Antibody Fv variants against a bacterial GIY-YIG nuclease family protein

Target, the GIY-YIG nuclease family protein: MRRHRYFVYILSNKYDTTLYIGFTNDLRRRLTEHREKLSEFSSKYRLTKLVYFEEHQYVLNARQRERTLKHWNREWKDKLVSDVNPDWRDLSDQIPLD

Starting Fv, with heavy chain (HC) and light chain (LC) each numbered sequentially: VH: QVQLQESGPGLVKPSETLSLTCTVSGFPVTSARMHWVRQAPGKGLEWLGVINPKGKPTYNTPFTSRLTISVDTSKNQFSLKLSSVTAADTAVYYCARYWALAFDHWGQGTLVTVSS VL: EIVLTQSPDFQSVTPKEKVTITCRASQSVGDFLHWYQQKPDQSPKLLIKHATLLQSGIPSRFSGSGSGTDFTLTINSLEAEDAATYYCQQTDTLPYTFGQGTKLEIK

The predicted pose of the binder on its target:
């Protein structure tokens, strides 16, 4: 049977001072879109570093998760990212292949 | 595949030390915080303690004088020792991985009976 | 330490019915409240983390709600395989604590 794949993800800027929460069914394409759309800004404002992602089987759960994370205060988002990615590095090389 | 497997003696005499090992596969034991939880027969779950990736343990208050949690990175294992056991320490002992702020993987559990 | 109180302790339920289990924390745990299912002679299985996030491989009839001190696990249209003991757990504040459990049986 074919698995449905949805992703909820967090992007940061270079200095980890601003976070963006997103949802997609194609994380690699979405990252490319973020990087292309923001190429006109200075690097300090670009939200292109993938610091967190999670996979979901059900689209409605992924949408609810995105809404929940958007309402979390910054400290809670930091706690989540730091637990799985303590160095706050770009996780693009860890995106599952189709 | 992430897998956790508890091992150790199933029978321990009162006043002696209970010693268990959790063998970890599918991820380095240094990449997550590793926990011990127990469950007395027919009872609920009780958190015992954690060891962080740098080898520093934190214990639940009732166990601070009797419990030792340690890690062996070369074998990808972490361990529990509980000294001065009594019948109240009879339980199924679980190891668990703390990842993304929840216990996402658990071992199958091992029953330890404290009996003369 | 944070006490989690589940309700009910026990419930006998007819298949296809909606089941609601509650968990109340003695102080706020934010969203760091999780639900586990434990069948006889098995280890706990994470159903829902962070109050509302359904885990991969868990049927969509399970859902979680709440924040702070009051949380609910809901099973819409109970199935026979859902007979188990359910635990809530908080990971906001050490020591981490579990609720006393709710045992569900099928009529």

All structures and outcomes below are predictions from a model, and none was checked by experiment.

Trial 1. HC Y98->Q, in CDR-H3, made the modelled interaction much stronger. Tyrosine had rested against target D83, a helix residue. Glutamine kept that contact and added a hydrogen bond to it, while HC L101 lost its contact with target L80. An amide is a good donor for a carboxylate, so the new bond may have contributed in this setting, although the contacts alone did not explain so large a gain. The substitution was carried forward.

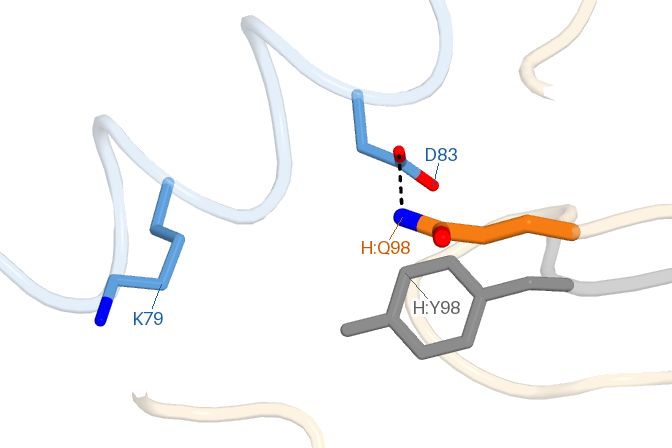
HC Y98->Q beside target K79 and D83, with the old side chain in gray, the new one in orange and target residues in blue. The close-ups each come from a single predicted structure, whose polar contacts are dashed; some don't hold up in repeat predictions, and the text doesn't count them.

Trial 2. HC R33->Q, in CDR-H1, left the modelled interaction about the same. In the best design so far, arginine only grazed target D83, and glutamine did no more. Removing a positive charge near an aspartate can be costly, but here the two were probably too loosely paired for it to matter. The substitution was not kept.

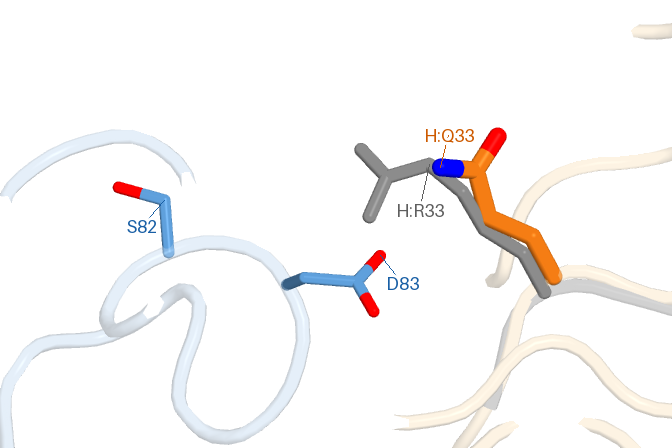
HC R33->Q with target S82 and D83.

Trial 3. HC W99->L, in CDR-H3, was expected to hurt badly. Tryptophan had packed against target V84, a hydrophobic helix residue. The leucine variant could not be placed reliably on the target, so its contacts were unknown. Leucine is also hydrophobic, which suggested that the position needed something more, perhaps the reach or flat face of a ring. HC W99 stayed.

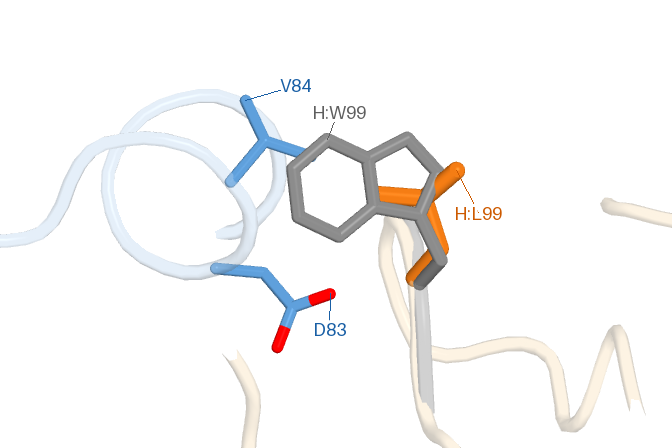
HC W99->L laid onto the earlier design's pose, with target D83 and V84.

Trial 4. With HC R33->Q/HC L101->A/LC D31->P, the modelled interaction got stronger. HC Q33 formed a hydrogen bond to target D83, which arginine had only brushed. In CDR-H3, HC A101 kept the backbone hydrogen bond to target D83 but gave up leucine's packing against target K79 and D83. In CDR-L1, LC P31 lay against target W72 and W76 as aspartate had, without the hydrogen bond to W72. Elsewhere, LC T91 gained a backbone hydrogen bond to target K79, and LC D92 lost its salt bridge to that lysine. Proline's nonpolar ring may suit two tryptophans better than a carboxylate does, but this trial could not assign the credit to any one change. All three substitutions were carried forward.

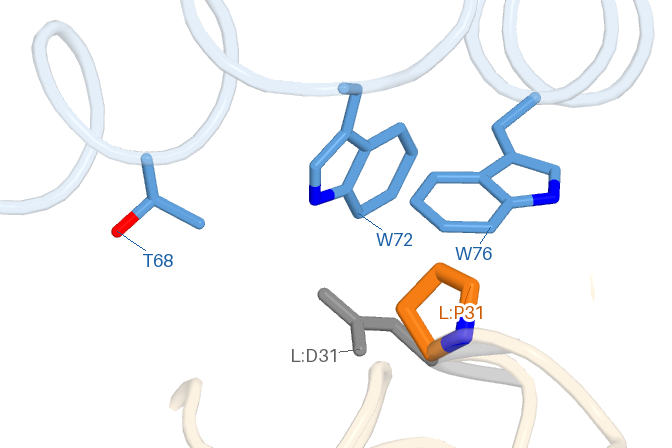
LC D31->P with target T68, W72 and W76.

Trial 5. HC Q98->E made little difference to the modelled interaction. Glutamate still packed against target D83, but glutamine's hydrogen bond gave way to two negative charges close together. Such a pairing is normally unfavorable, and the contacts did not explain why it was tolerated. The hydrogen bond was apparently dispensable in this background. HC Q98 was retained.

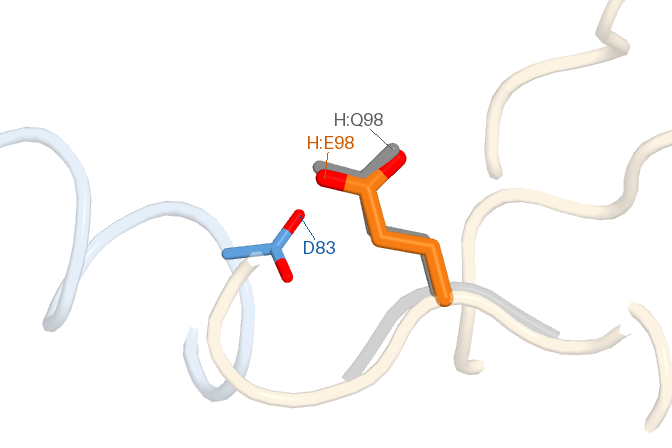
HC Q98->E with target D83.

Trial 6. After HC Q98->Y, a return to the starting residue, the modelled interaction was essentially unchanged. Like glutamine, tyrosine packed against target D83 and hydrogen-bonded to it. It also formed a hydrogen bond to target K79, while HC Q33 lost its bond to target D83. Tyrosine had made neither bond in the starting design, so the contrast with trial 1 suggested that its value depended on the surrounding residues. The best design so far kept HC Q98.

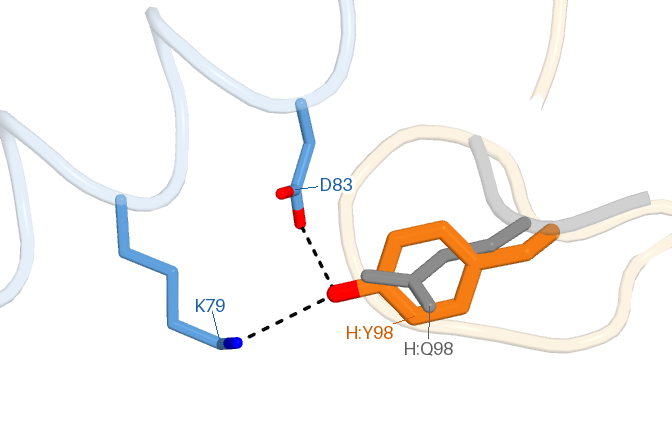
HC Q98->Y with target K79 and D83.

Trial 7. LC F32->Y/LC L53->R/LC D92->S made the modelled interaction much weaker. In CDR-L1, LC Y32 preserved phenylalanine's packing against target W72, W76 and K79 and added hydrogen bonds to the backbone of target W76 and L80. In CDR-L2, leucine had leaned on target R65. LC R53 kept that contact and formed a salt bridge with target E54, on a strand, but also brought its positive charge close to that of R65. In CDR-L3, LC S92 hardly reached target K79, with which aspartate had made a backbone hydrogen bond. Charge repulsion, a looser hold on the lysine or the cost of burying a hydroxyl could each have outweighed the new bonds. Their shares could not be separated, and none of the substitutions was kept.

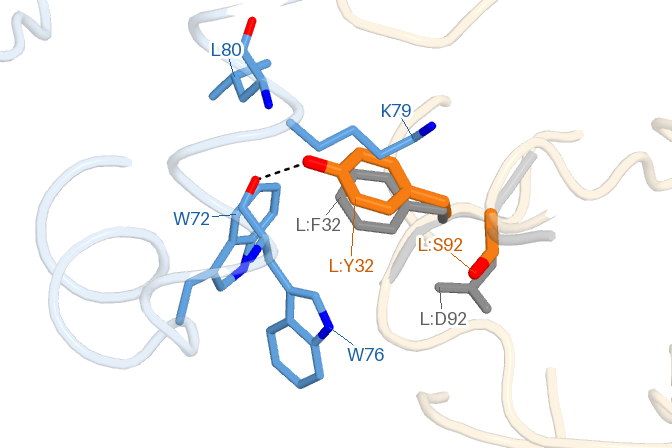
LC F32->Y/LC D92->S with target W72, W76, K79 and L80.

Trial 8. HC A100->G, in CDR-H3, was expected to hurt greatly. Alanine had made a backbone hydrogen bond to target D83, whereas glycine merely skimmed target Y52, L80 and V84, and the Fv shifted on the target. HC Q98 lost both its hydrogen bond and its packing with target D83. HC Q33 now packed against that aspartate and moved its hydrogen bond to the backbone, and HC K54 came against target D87. Glycine allows a backbone more freedom, so it may have loosened the loop shape that held target D83. HC A100 stayed.

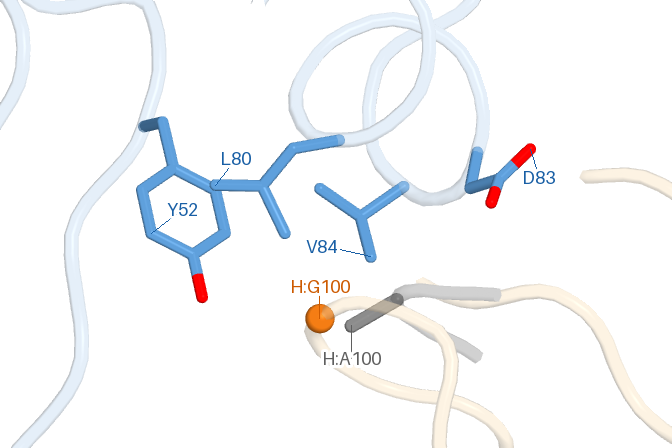
HC A100->G with target Y52, L80, D83 and V84.

Trial 9. HC W99->Y was expected neither to help nor to hurt. Tyrosine covered target V84 as tryptophan had. Set beside the leucine of trial 3, this suggested that an aromatic ring was the useful feature and that the smaller ring system sufficed. Tryptophan remained in the best design so far.

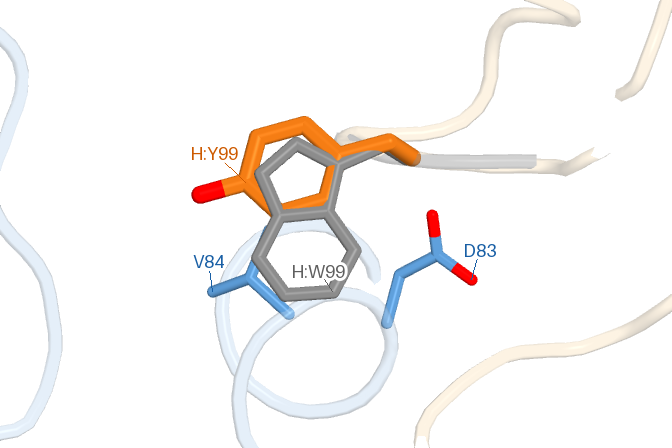
HC W99->Y with target D83 and V84.

Trial 10. With HC Q33->S/HC P53->R/LC L53->A, the modelled interaction held roughly level. HC S33 lost glutamine's hydrogen bond to target D83 and made no lasting contact. In CDR-H2, proline had only just reached target P86, whereas HC R53 packed against it and hydrogen-bonded to the backbone of target D83. LC A53 still contacted target R65, now joined in that packing by LC H50. LC L54 also met target Y58, and LC G57 gained a backbone hydrogen bond to target Q57. Gains and losses may have cancelled, or the added contacts may have been worth little. The substitutions were not carried forward.

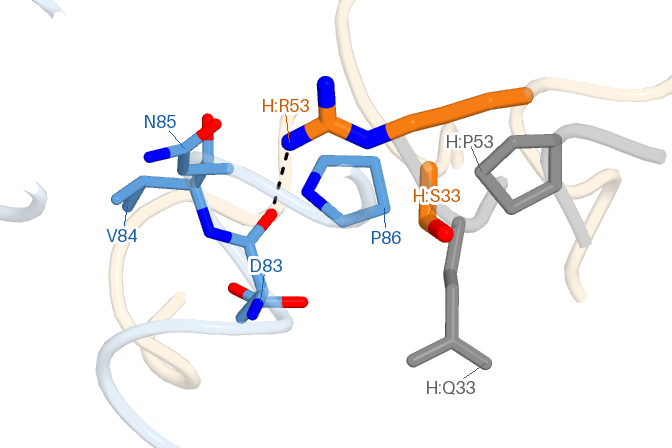
HC Q33->S/HC P53->R with target D83, V84, N85 and P86.

Trial 11. LC P31->W sharply weakened the modelled interaction. Both residues packed against target W72, in a loop, and target W76, in a helix, so the contacts did not explain the loss. Tryptophan may have been too bulky for a site that had accommodated the smaller aspartate and proline. LC P31 was retained.

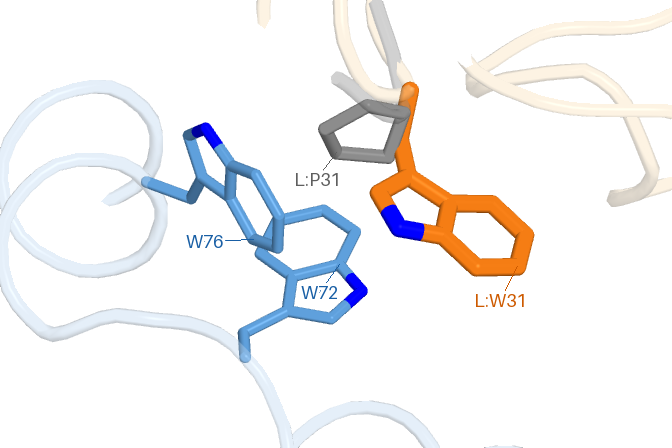
LC P31->W with target W72 and W76.

Trial 12. HC A101->L, a return to the starting residue, was expected to help. Leucine kept alanine's backbone hydrogen bond to target D83 and restored packing against target K79 and D83. LC D92 regained its salt bridge with target K79, while LC T91 lost its backbone hydrogen bond there. The longer nonpolar side chain probably covered the hydrocarbon part of the lysine and may have helped position its charged tip. The result also implied that the gain in trial 4 had come from one or both of the other substitutions. HC L101 was carried forward.

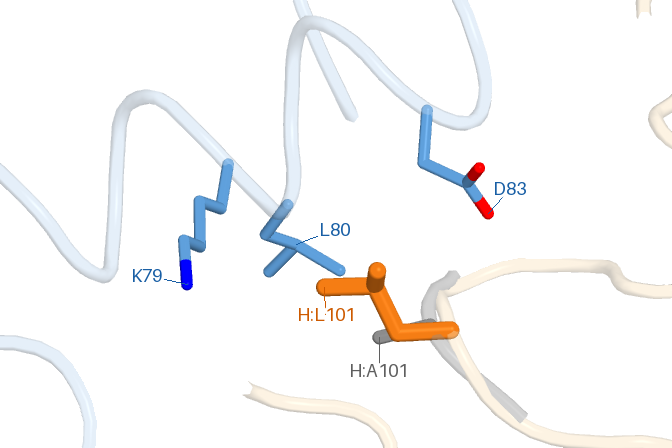
HC A101->L with target K79, L80 and D83.

Trial 13. With HC L101->D, the modelled interaction became far weaker. Aspartate kept the backbone hydrogen bond to target D83 and formed a salt bridge with target K79, but leucine's packing disappeared. LC D92 lost both its salt bridge and its backbone hydrogen bond to that lysine. LC T91 gained a backbone hydrogen bond to it, and LC L53 met target H56. One salt bridge had in effect replaced another, probably at the price of putting a charge on a surface better served by nonpolar contact, close to the acidic target D83. HC L101 stayed.

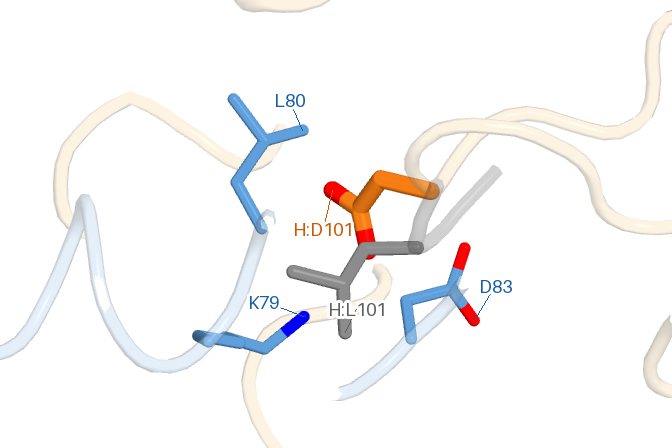
HC L101->D with target K79, L80 and D83.

Trial 14. HC A100->Y had no appreciable effect on the modelled interaction. Tyrosine preserved the backbone hydrogen bond to target D83 and added packing against target Y52, L80 and V84. Together with the glycine result, this suggested that backbone geometry mattered more here than extra side-chain contact. The best design so far kept alanine.

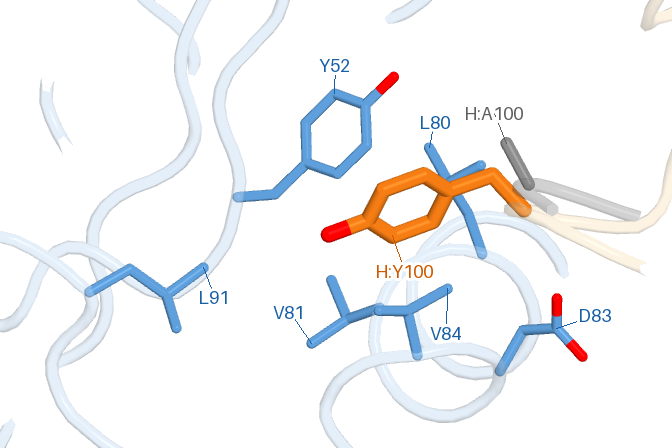
HC A100->Y with target Y52, L80, V81, D83, V84 and L91.

Trial 15. LC F32->R was expected to hurt severely. Phenylalanine had sat against target W72, W76 and K79, but the arginine variant gave no dependable arrangement from which to read contacts. Losing the aromatic ring and bringing a positive charge toward the target lysine were both plausible causes. LC F32 was retained.

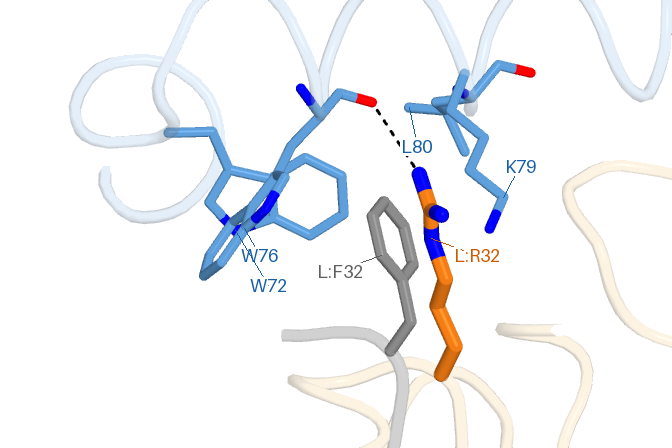
LC F32->R with target W72, W76, K79 and L80.

The best design overall came from trial 12 and differed from the start by HC R33->Q/HC Y98->Q/LC D31->P. Its modelled interaction was much stronger than that of the starting Fv, and its interface was predicted with confidence.

Final Fv: VH: QVQLQESGPGLVKPSETLSLTCTVSGFPVTSAQMHWVRQAPGKGLEWLGVINPKGKPTYNTPFTSRLTISVDTSKNQFSLKLSSVTAADTAVYYCARQWALAFDHWGQGTLVTVSS VL: EIVLTQSPDFQSVTPKEKVTITCRASQSVGPFLHWYQQKPDQSPKLLIKHATLLQSGIPSRFSGSGSGTDFTLTINSLEAEDAATYYCQQTDTLPYTFGQGTKLEIK

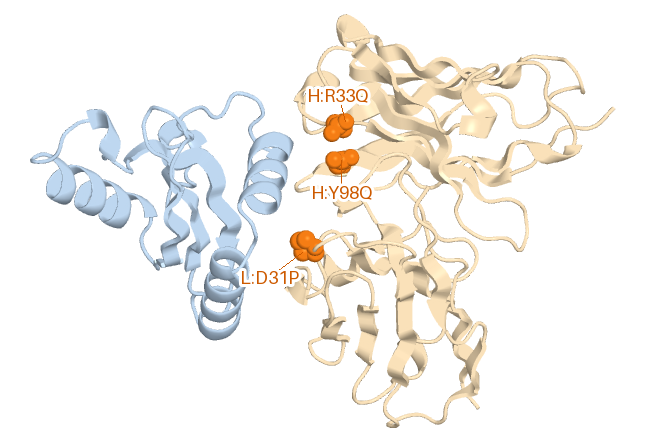
The whole final complex, with the target in pale blue, the binder in pale orange and the side chains that differ from the start as orange spheres.

The predictions favored a binder that held target K79, D83 and V84 with CDR-H3 and covered target W72 and W76 with CDR-L1. In the heavy chain, that meant an aromatic ring at HC 99, leucine at HC 101, and backbone hydrogen bonds from HC 100 and HC 101 to target D83. Alanine and tyrosine served about equally at HC 100. Glutamine at HC 98 was strongly preferred to tyrosine in the starting background, although tyrosine and glutamate matched it in a later one.

In the light chain, the favored design placed a compact proline at LC 31 and phenylalanine at LC 32 against the target tryptophans. LC H50 and LC L53 met target R65, and the acidic LC D92 paired with target K79. The predictions argued against leucine at HC 99, glycine at HC 100, aspartate at HC 101, tryptophan at LC 31, arginine at LC 32 and the combination LC F32->Y/LC L53->R/LC D92->S, even where these brought new hydrogen bonds or salt bridges.